Designing a nanobody against a Citrobacter PerC family regulator

The target is a PerC family transcriptional regulator from Citrobacter werkmanii, or possibly one domain of it.

Target sequence: MMSTSQAIICFLKQSIGEFYSAREISELNDLRLSRVHSTLSRLKKTGCIVVIGERTNYRFSYGNQPDTEKDMNTQKITLKMTLAEQLEQKGFYRRAASVWGEALRFAVNNESQRKMLVRRQEKAIQMGCYKNKYIHNL

Starting nanobody: QVQLVESGGGLVRPGGSLRLSCAASGSTSDITNTGWYRQAPGKQRELVARISRRDYTKYADSVKGRFTISRDNAKNAVYLQMNSLKPEDTAVYYCNAFESTSDFGRYWGQGTQVTVSS

The predicted pose of the binder on its target:
Amino acid sequence: MMSTSQAIICFLKQSIGEFYSAREISELNDLRLSRVHSTLSRLKKTGCIVVIGERTNYRFSYGNQPDTEKDMNTQKITLKMTLAEQLEQKGFYRRAASVWGEALRFAVNNESQRKMLVRRQEKAIQMGCYKNKYIHNL
Amino acid sequence: QVQLVESGGGLVRPGGSLRLSCAASGSTSDITNTGWYRQAPGKQRELVARISRRDYTKYADSVKGRFTISRDNAKNAVYLQMNSLKPEDTAVYYCNAFESTSDFGRYWGQGTQVTVSS
């Protein structure tokens, strides 16, 4: 006799790349829906299932959550880009260049994004030099 | 052990229909759901439809409204009625049975070719 956890993991493990709602898992495997809900909540915390969608419409598959570190890195990159753009609007180009550089630390394994961030950092560095020239000529 | 035999594949023009059959034999009492998958050349195998032993169904979005999965418990058979067929439905179609025992097995048929071409 298998536990609800074992049954869900077994089903999803043999259905890699397929996404199922809690109701679908319950109905396809003859499992009580309330038990499926509580079990899926617990399995999310262990990181052995992938969850997509929004509350009330979650879907589940087997595997590591799409790299939680990648998701955090994406959020950090977005925050850094926003901050760097705000600094550029205020003319703080050297500080913006530093913030662009911080964003690069999080852009692992995304060559297109890395190229974009490098270009923005280089532009901010260049603008910082240009501003200094004008200040000196006053 | 479970053996699955698919039949009903063939060549059909766009807009046509086919009915696939999957006959299961052997120790089938632990099968909780059965599904149809398809694999086109150069693509990964994808779920088409799945049915539980209580007739709960799930379909891929690309086939909803055109395909119907059903079962006949007395014959240990699962069917896929495919209507309004399109060239993009061309693939080898596989029957798959999921067994809920602790040894966990998916059983696969040999596949049946479906070709939709004008």

The site includes the target's helical residues Cys10, Phe11, Gln14, Glu24, Glu27, Leu28 and Asn29, with Glu18, Tyr20 and Asp30 in loops. It offers both hydrophobic surface and negative charge. All structures and binding effects here are computed predictions, not measurements.

Numbering is sequential along each chain, without an antibody scheme. Mutations are always in the nanobody, whose binding loops are CDR1, CDR2 and CDR3, and target residues are marked as such. Each step modifies the best design so far and is compared with it.

Problem 1. What happens to the starting design with Arg54 to Glu and Tyr56 to His in CDR2, plus Phe104 to Met in CDR3?

Solution. Predicted affinity falls sharply, and the variant has no reliable placement. Arg54 originally forms a salt bridge with target Asp30, which glutamate could repel. Tyr56 rests against target Glu24, Glu27 and Leu28, and the Phe104 backbone hydrogen-bonds to target Gln14. Charge reversal is a plausible cause, but any of the three could contribute.

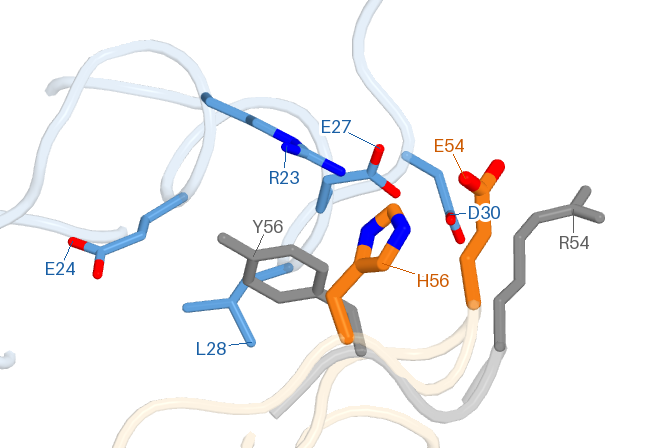
Tyr56 to His and Arg54 to Glu, overlaid on the earlier pose near target Glu24, Leu28 and Asp30, with old side chains gray, new ones orange and target residues blue. Here and below, any dashes link polar atoms that lie close in one sampled model; the text follows the consensus of the predictions, so the two can differ.

Problem 2. How do Arg53 to Tyr and Tyr56 to Phe in CDR2 fare with Gly105 to Arg in CDR3?

Solution. The set is predicted to be harmless, but brings no gain and is not kept. Tyr53 replaces a salt bridge to target Asp30 with a hydrogen bond and close contact. Phe56 keeps tyrosine's partners, suggesting that the hydroxyl is dispensable. Position 105 still only grazes target Gln14.

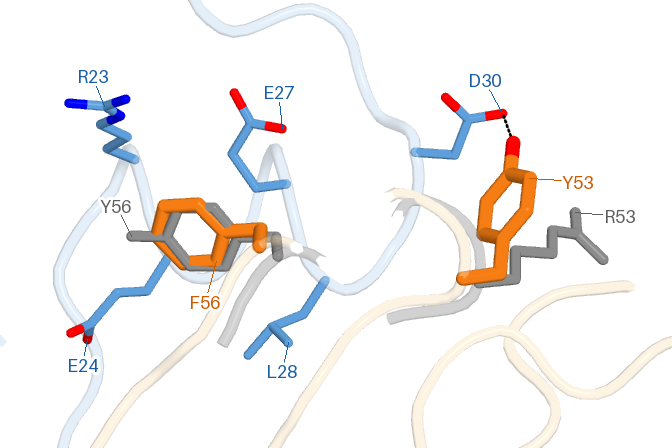
Tyr56 to Phe and Arg53 to Tyr beside target Glu24, Glu27, Leu28 and Asp30.

Problem 3. What follows from Ser52 to Asp in CDR2 and Phe98 to Leu in CDR3?

Solution. The pair is predicted to be very harmful, leaving no dependable complex. Ser52 lies against target Leu28, an unwelcoming neighbour for a charge. Phe98 covers target Cys10, Phe11 and Gln14, which the smaller leucine may do less well.

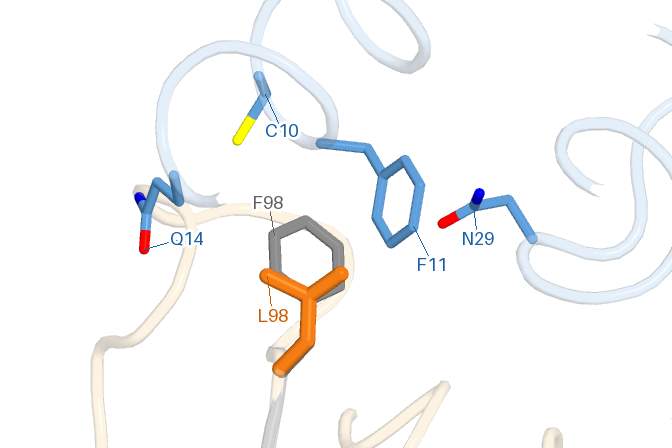
Phe98 to Leu, overlaid on the earlier pose near target Cys10, Phe11 and Gln14.

Problem 4. What do Arg50 to His and Arg54 to Ile, both in CDR2, do?

Solution. Predicted affinity decreases steeply, and the binding position becomes uncertain. Arg50 lays its long chain against target Phe11 and Leu28 and hydrogen-bonds to target Tyr20. A short, rigid histidine may fit poorly there, while Ile54 cannot pair with target Asp30.

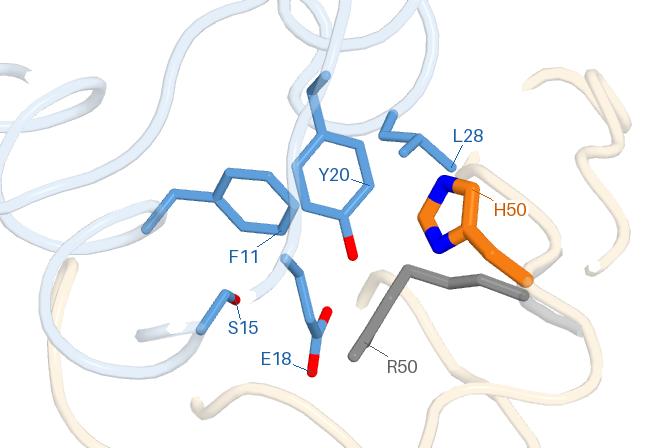
Arg50 to His, overlaid on the earlier pose near target Phe11, Tyr20 and Leu28.

Problem 5. What is the effect of Arg50 to Tyr, Phe98 to Ile and Arg106 to Ser?

Solution. There is a large fall in predicted affinity, with no trustworthy arrangement of the chains. Positions 50 and 98 both border target Phe11, and Arg106 in CDR3 hydrogen-bonds to target Gln14 and Ser15. Disturbing all three may remove too much support at once.

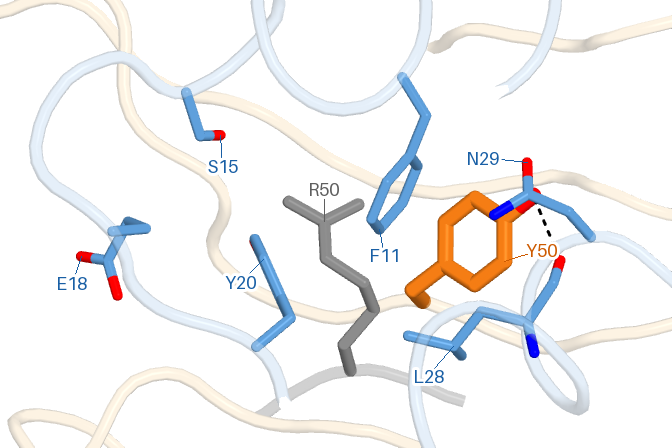
Arg50 to Tyr near target Phe11, Glu18, Tyr20 and Leu28.

Problem 6. How does the design respond to Ser52 to Tyr and Phe104 to Ser?

Solution. These mutations are predicted to be strongly harmful, and the nanobody finds no convincing position. Tyrosine may be too bulky where Ser52 meets target Leu28. Phe104 bonds to target Gln14 through its backbone, which serine could in principle also do.

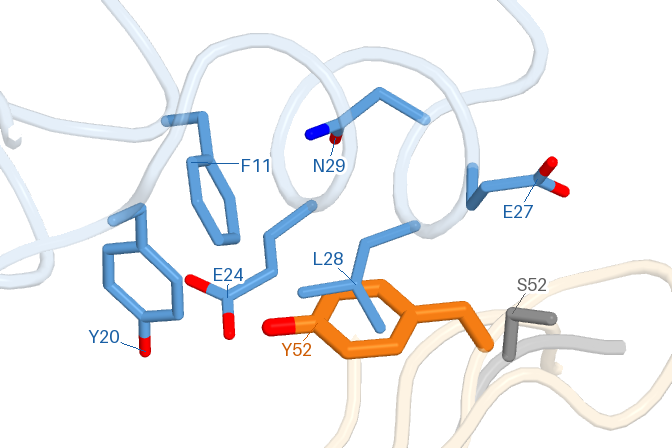
Ser52 to Tyr, overlaid on the earlier pose near target Tyr20, Glu24 and Leu28.

Problem 7. What comes of Thr32 to Leu in CDR1 with Ser52 to Gly?

Solution. Predicted affinity rises, and this becomes the best design so far, carrying both mutations forward. Thr32 only skims target Leu28 and Asn29, whereas the longer Leu32 settles against that asparagine. Gly52 gives up most of serine's contact with target Leu28. Added packing, extra room or backbone flexibility could each be responsible.

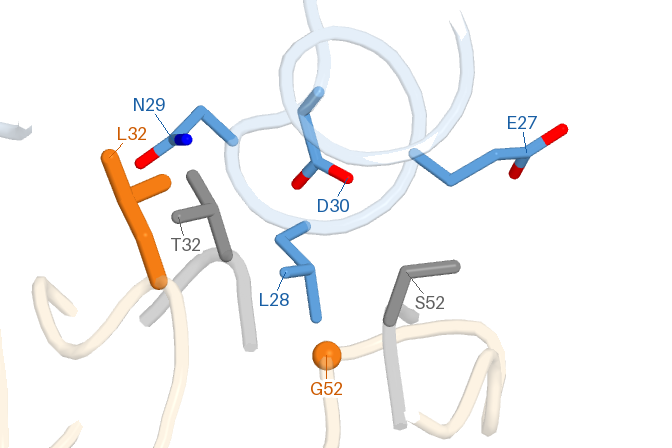
Thr32 to Leu and Ser52 to Gly beside target Leu28 and Asn29.

Problem 8. What happens with Ile51 to Leu in CDR2 and Phe104 to Ser?

Solution. Predicted affinity holds steady, and neither is adopted. Position 51 remains marginal to target Leu28. Ser104 loses the ring's contact with target Met2 and Cys10, present in the current design, and the backbone bond to target Gln14. The contacts do not explain why this costs so little, but the result points toward Tyr52 as the trouble in step 6.

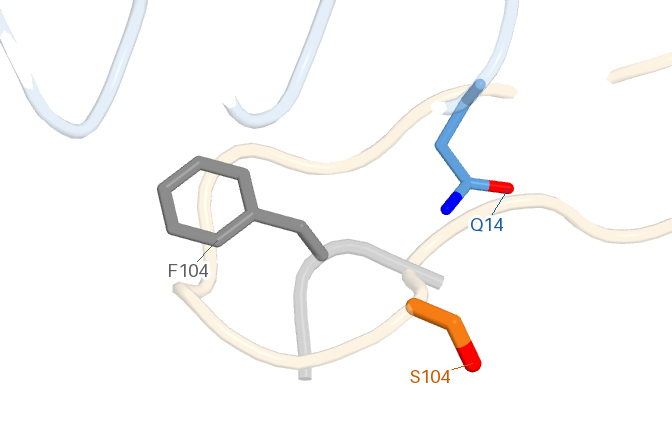
Phe104 to Ser near target Gln14, with the old binder overlaid on the new pose.

Problem 9. How do Arg53 to Ser, Thr101 to Ser and Asp103 to Gly fare?

Solution. The combination is predicted to be harmless, though no better, and is set aside. Ser53 hydrogen-bonds to target Asp30 in place of the salt bridge, so charge seems optional here. In CDR3, position 101 loses a faint contact with target Met2, and position 103 its faint contacts with target Cys10 and Gln14.

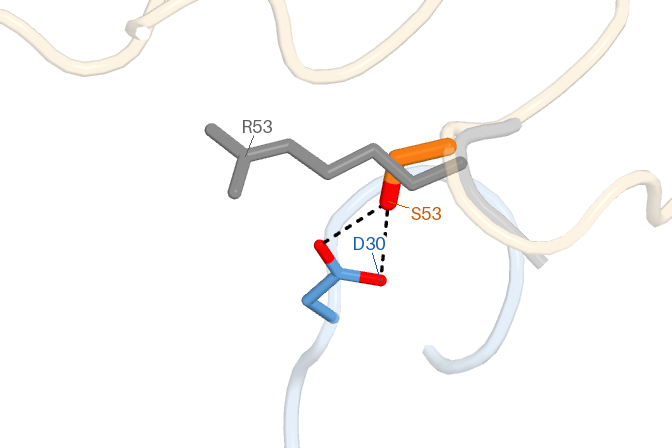
Arg53 to Ser beside target Asp30.

Problem 10. What follows from Ile51 to Phe, Lys58 to Ser and Gly105 to Leu?

Solution. Predicted affinity falls a long way, and no reliable complex emerges. Lys58 in CDR2 forms a salt bridge with target Glu24, hydrogen-bonds to the target Phe19 backbone and leans on target Tyr20. Serine lacks the reach and charge for this. The other positions hardly meet the target, though added bulk could distort the nanobody.

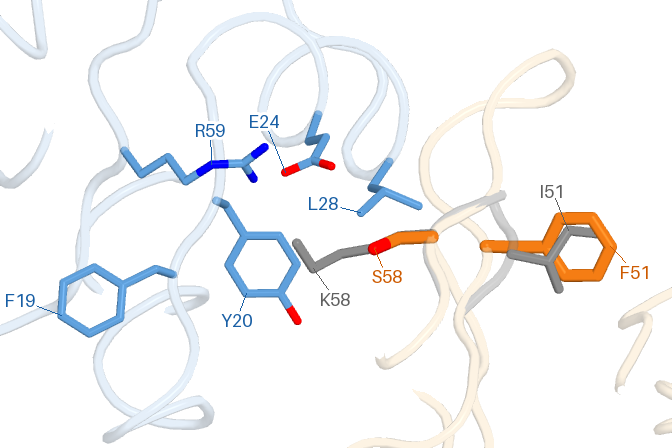
Lys58 to Ser and Ile51 to Phe, overlaid on the earlier pose near target Phe19, Tyr20, Glu24 and Leu28.

Problem 11. What do Arg50 to Ile and Arg54 to Asn do?

Solution. Predicted affinity is essentially unchanged, so both arginines stay. Ile50 keeps the contact with target Phe11 and Leu28, but loses the hydrogen bond to target Tyr20 and the salt bridge that Arg50 now makes to target Glu18. Asn54 trades salt bridges with target Glu27 and Asp30 for a hydrogen bond to the former. Framework Tyr37 shifts from target Glu18 to Ser15. Hydrophobic cover may be the core job of position 50.

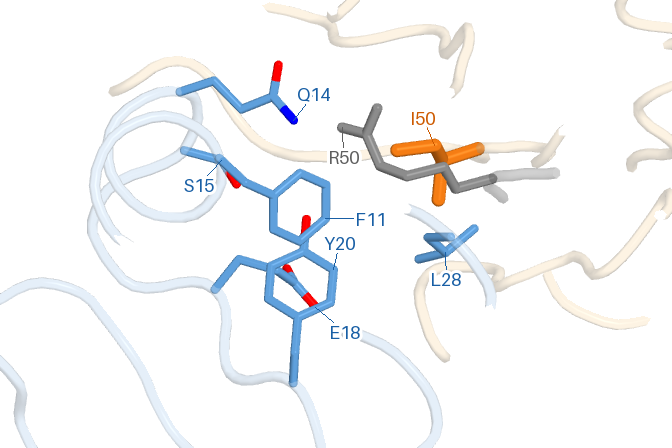
Arg50 to Ile near target Phe11, Glu18, Tyr20 and Leu28.

Problem 12. What is the effect of Gly52 to Phe, Tyr56 to Trp and Phe98 to Leu?

Solution. Together they are predicted to be very harmful, with the docking left uncertain. Larger rings at 52 and 56 could crowd target Leu28, while Leu98 again removes the ring beside target Phe11. Their separate effects are unknown.

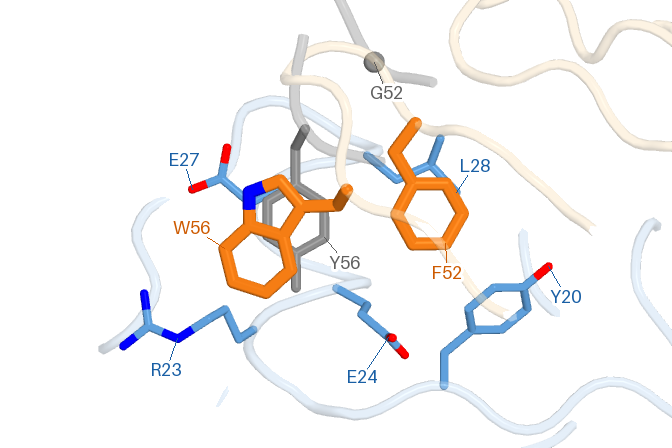
Tyr56 to Trp and Gly52 to Phe near target Tyr20, Glu24, Glu27 and Leu28.

Problem 13. How does the design respond to Ile51 to Met, Lys58 to Arg and Arg106 to Asn?

Solution. Predicted affinity decreases, and the variant is dropped. Met51 stays peripheral. Arg58 keeps the salt bridge to target Glu24 and adds one to target Glu18, but sits near the like-charged target Arg59. Meanwhile, the nanobody's Tyr37 and Arg50 lose their bonds to that Glu18. Asn106 touches target Gln14 without arginine's hydrogen bonds. These losses may outweigh the new bridge.

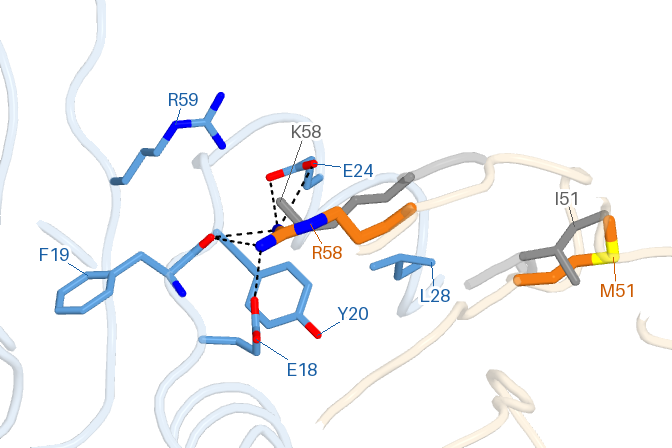
Lys58 to Arg and Ile51 to Met near target Glu18, Glu24, Leu28 and Arg59.

Problem 14. What comes of Gly52 to Pro and Arg106 to Leu?

Solution. A steep decrease in predicted affinity follows, with no credible placement. Proline may strain the CDR2 backbone near target Leu28. Branched leucine may fit poorly where Arg106 lies against, and bonds to, target Gln14. Either could be responsible.

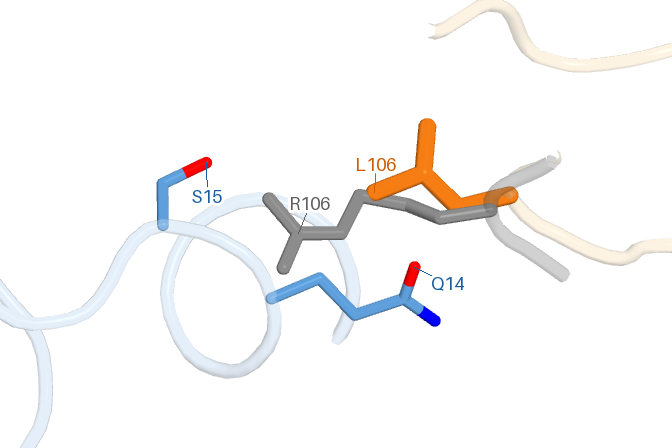
Arg106 to Leu, overlaid on the earlier pose near target Gln14 and Ser15.

Problem 15. What happens with Arg50 to Ile and Ile51 to Glu?

Solution. This pair is predicted to be harmless but no improvement, and is not retained. Ile50 again covers target Phe11 and Leu28 without arginine's polar bonds. Tyr37 leaves target Glu18 and, with framework Arg45, meets target Ile16, perhaps compensating. Glu51 scarcely reaches target Leu28, which may explain why its charge is tolerated.

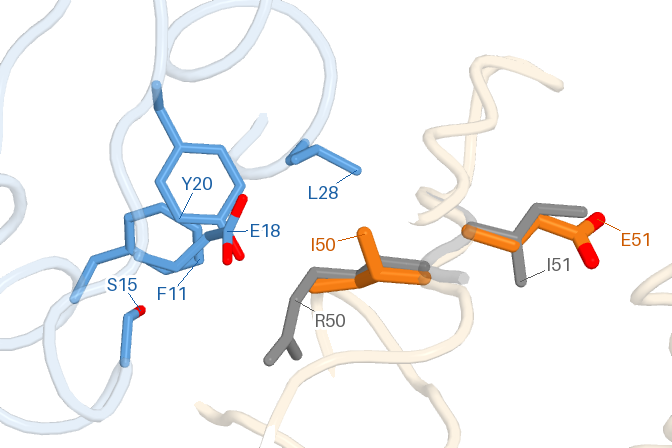
Arg50 to Ile and Ile51 to Glu near target Phe11, Glu18, Tyr20 and Leu28.

Problem 16. How do Asn33 to Leu, Arg50 to Tyr and Gly105 to Ala fare?

Solution. Predicted affinity falls heavily, and the complex cannot be modelled reliably. Asn33 in CDR1 hydrogen-bonds to target Asn29 and the target Leu28 backbone, which a leucine side chain cannot do. A ring at 50 again accompanies a large loss, though it is not isolated. Gly105 has little contact to lose.

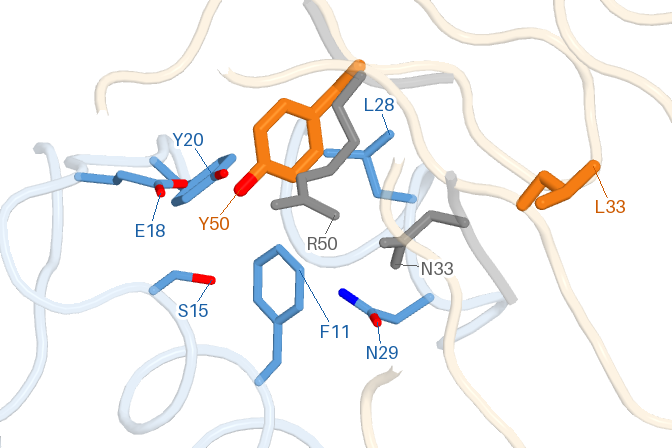
Arg50 to Tyr and Asn33 to Leu, overlaid on the earlier pose near target Phe11, Leu28 and Asn29.

Problem 17. What follows from Tyr56 to Phe, Asp103 to Gly and Arg106 to Met?

Solution. The set is predicted to be helpful, and all three enter the best design so far. Phe56 preserves the contacts with target Glu24, Glu27 and Leu28, and Gly103 stays at the fringe. Met106 keeps a backbone hydrogen bond to target Gln14 and newly reaches target Phe11, while Phe98 gains contact with target Asn29. Flexible, hydrophobic methionine is a plausible source of the gain, since the other two mutations appear in neutral steps, but it is not tested alone.

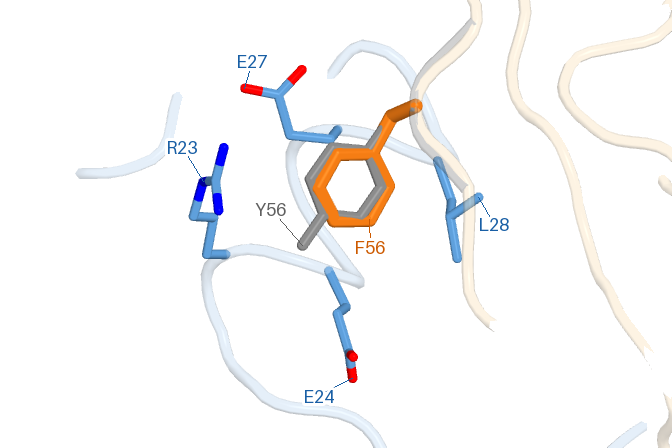
Tyr56 to Phe beside target Glu24, Glu27 and Leu28.

Problem 18. What do Arg50 to Ser, Arg53 to Lys and Met106 to Lys do?

Solution. Predicted affinity decreases, so none is kept. Ser50 retains target Leu28 but loses target Phe11, Glu18 and Tyr20. Lys53 gives up the salt bridge to target Asp30. Lys106 leaves target Phe11 and only brushes target Gln14, to which both it and Phe104 lose their backbone bonds. Uncovering target Phe11 from two sides is a likely cost.

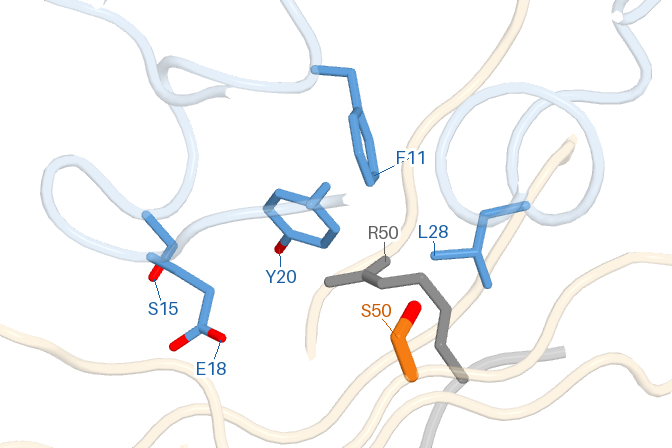
Arg50 to Ser near target Phe11, Glu18, Tyr20 and Leu28.

The best design overall comes from step 17 and carries Thr32 to Leu, Ser52 to Gly, Tyr56 to Phe, Asp103 to Gly and Arg106 to Met. Its predicted affinity is far above that of the start, although the modelled interface is only moderately confident.

Final nanobody: QVQLVESGGGLVRPGGSLRLSCAASGSTSDILNTGWYRQAPGKQRELVARIGRRDFTKYADSVKGRFTISRDNAKNAVYLQMNSLKPEDTAVYYCNAFESTSGFGMYWGQGTQVTVSS

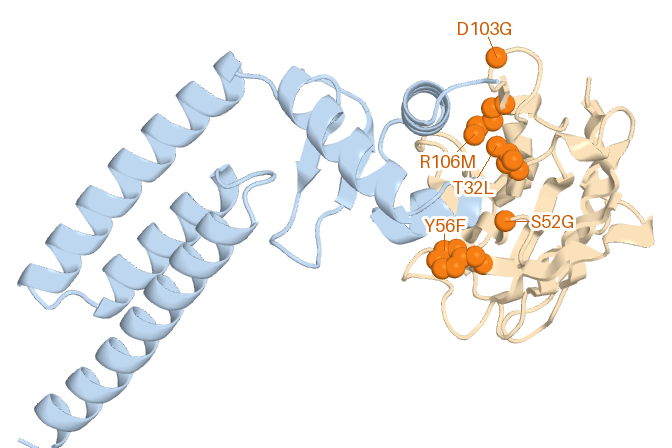
The final complex, with the target pale blue, the nanobody pale orange and side chains that differ from the start as orange spheres.

The predictions favor a binder that covers target Phe11 and Leu28, using phenylalanine at 56 and 98, methionine at 106, and arginine at 50, where isoleucine also serves. Around this core, they favor Leu32 and Asn33 against target Asn29, Lys58 reaching target Glu24, Tyr37 bonding to target Glu18, and CDR3 backbone bonds to target Gln14. Position 52 does best as glycine. Positions 53 and 54, near target Asp30, can trade arginine for certain neutral hydrogen-bonding residues.

The predictions disfavor rings or serine at 50, bulk, acid or proline at 52, histidine or tryptophan at 56, and glutamate or isoleucine at 54. Replacements of Asn33, Lys58 and Phe98 also fare badly, as do serine, asparagine, leucine and lysine at 106. Because every step combines mutations, these preferences are inferences from recurring patterns and modelled contacts.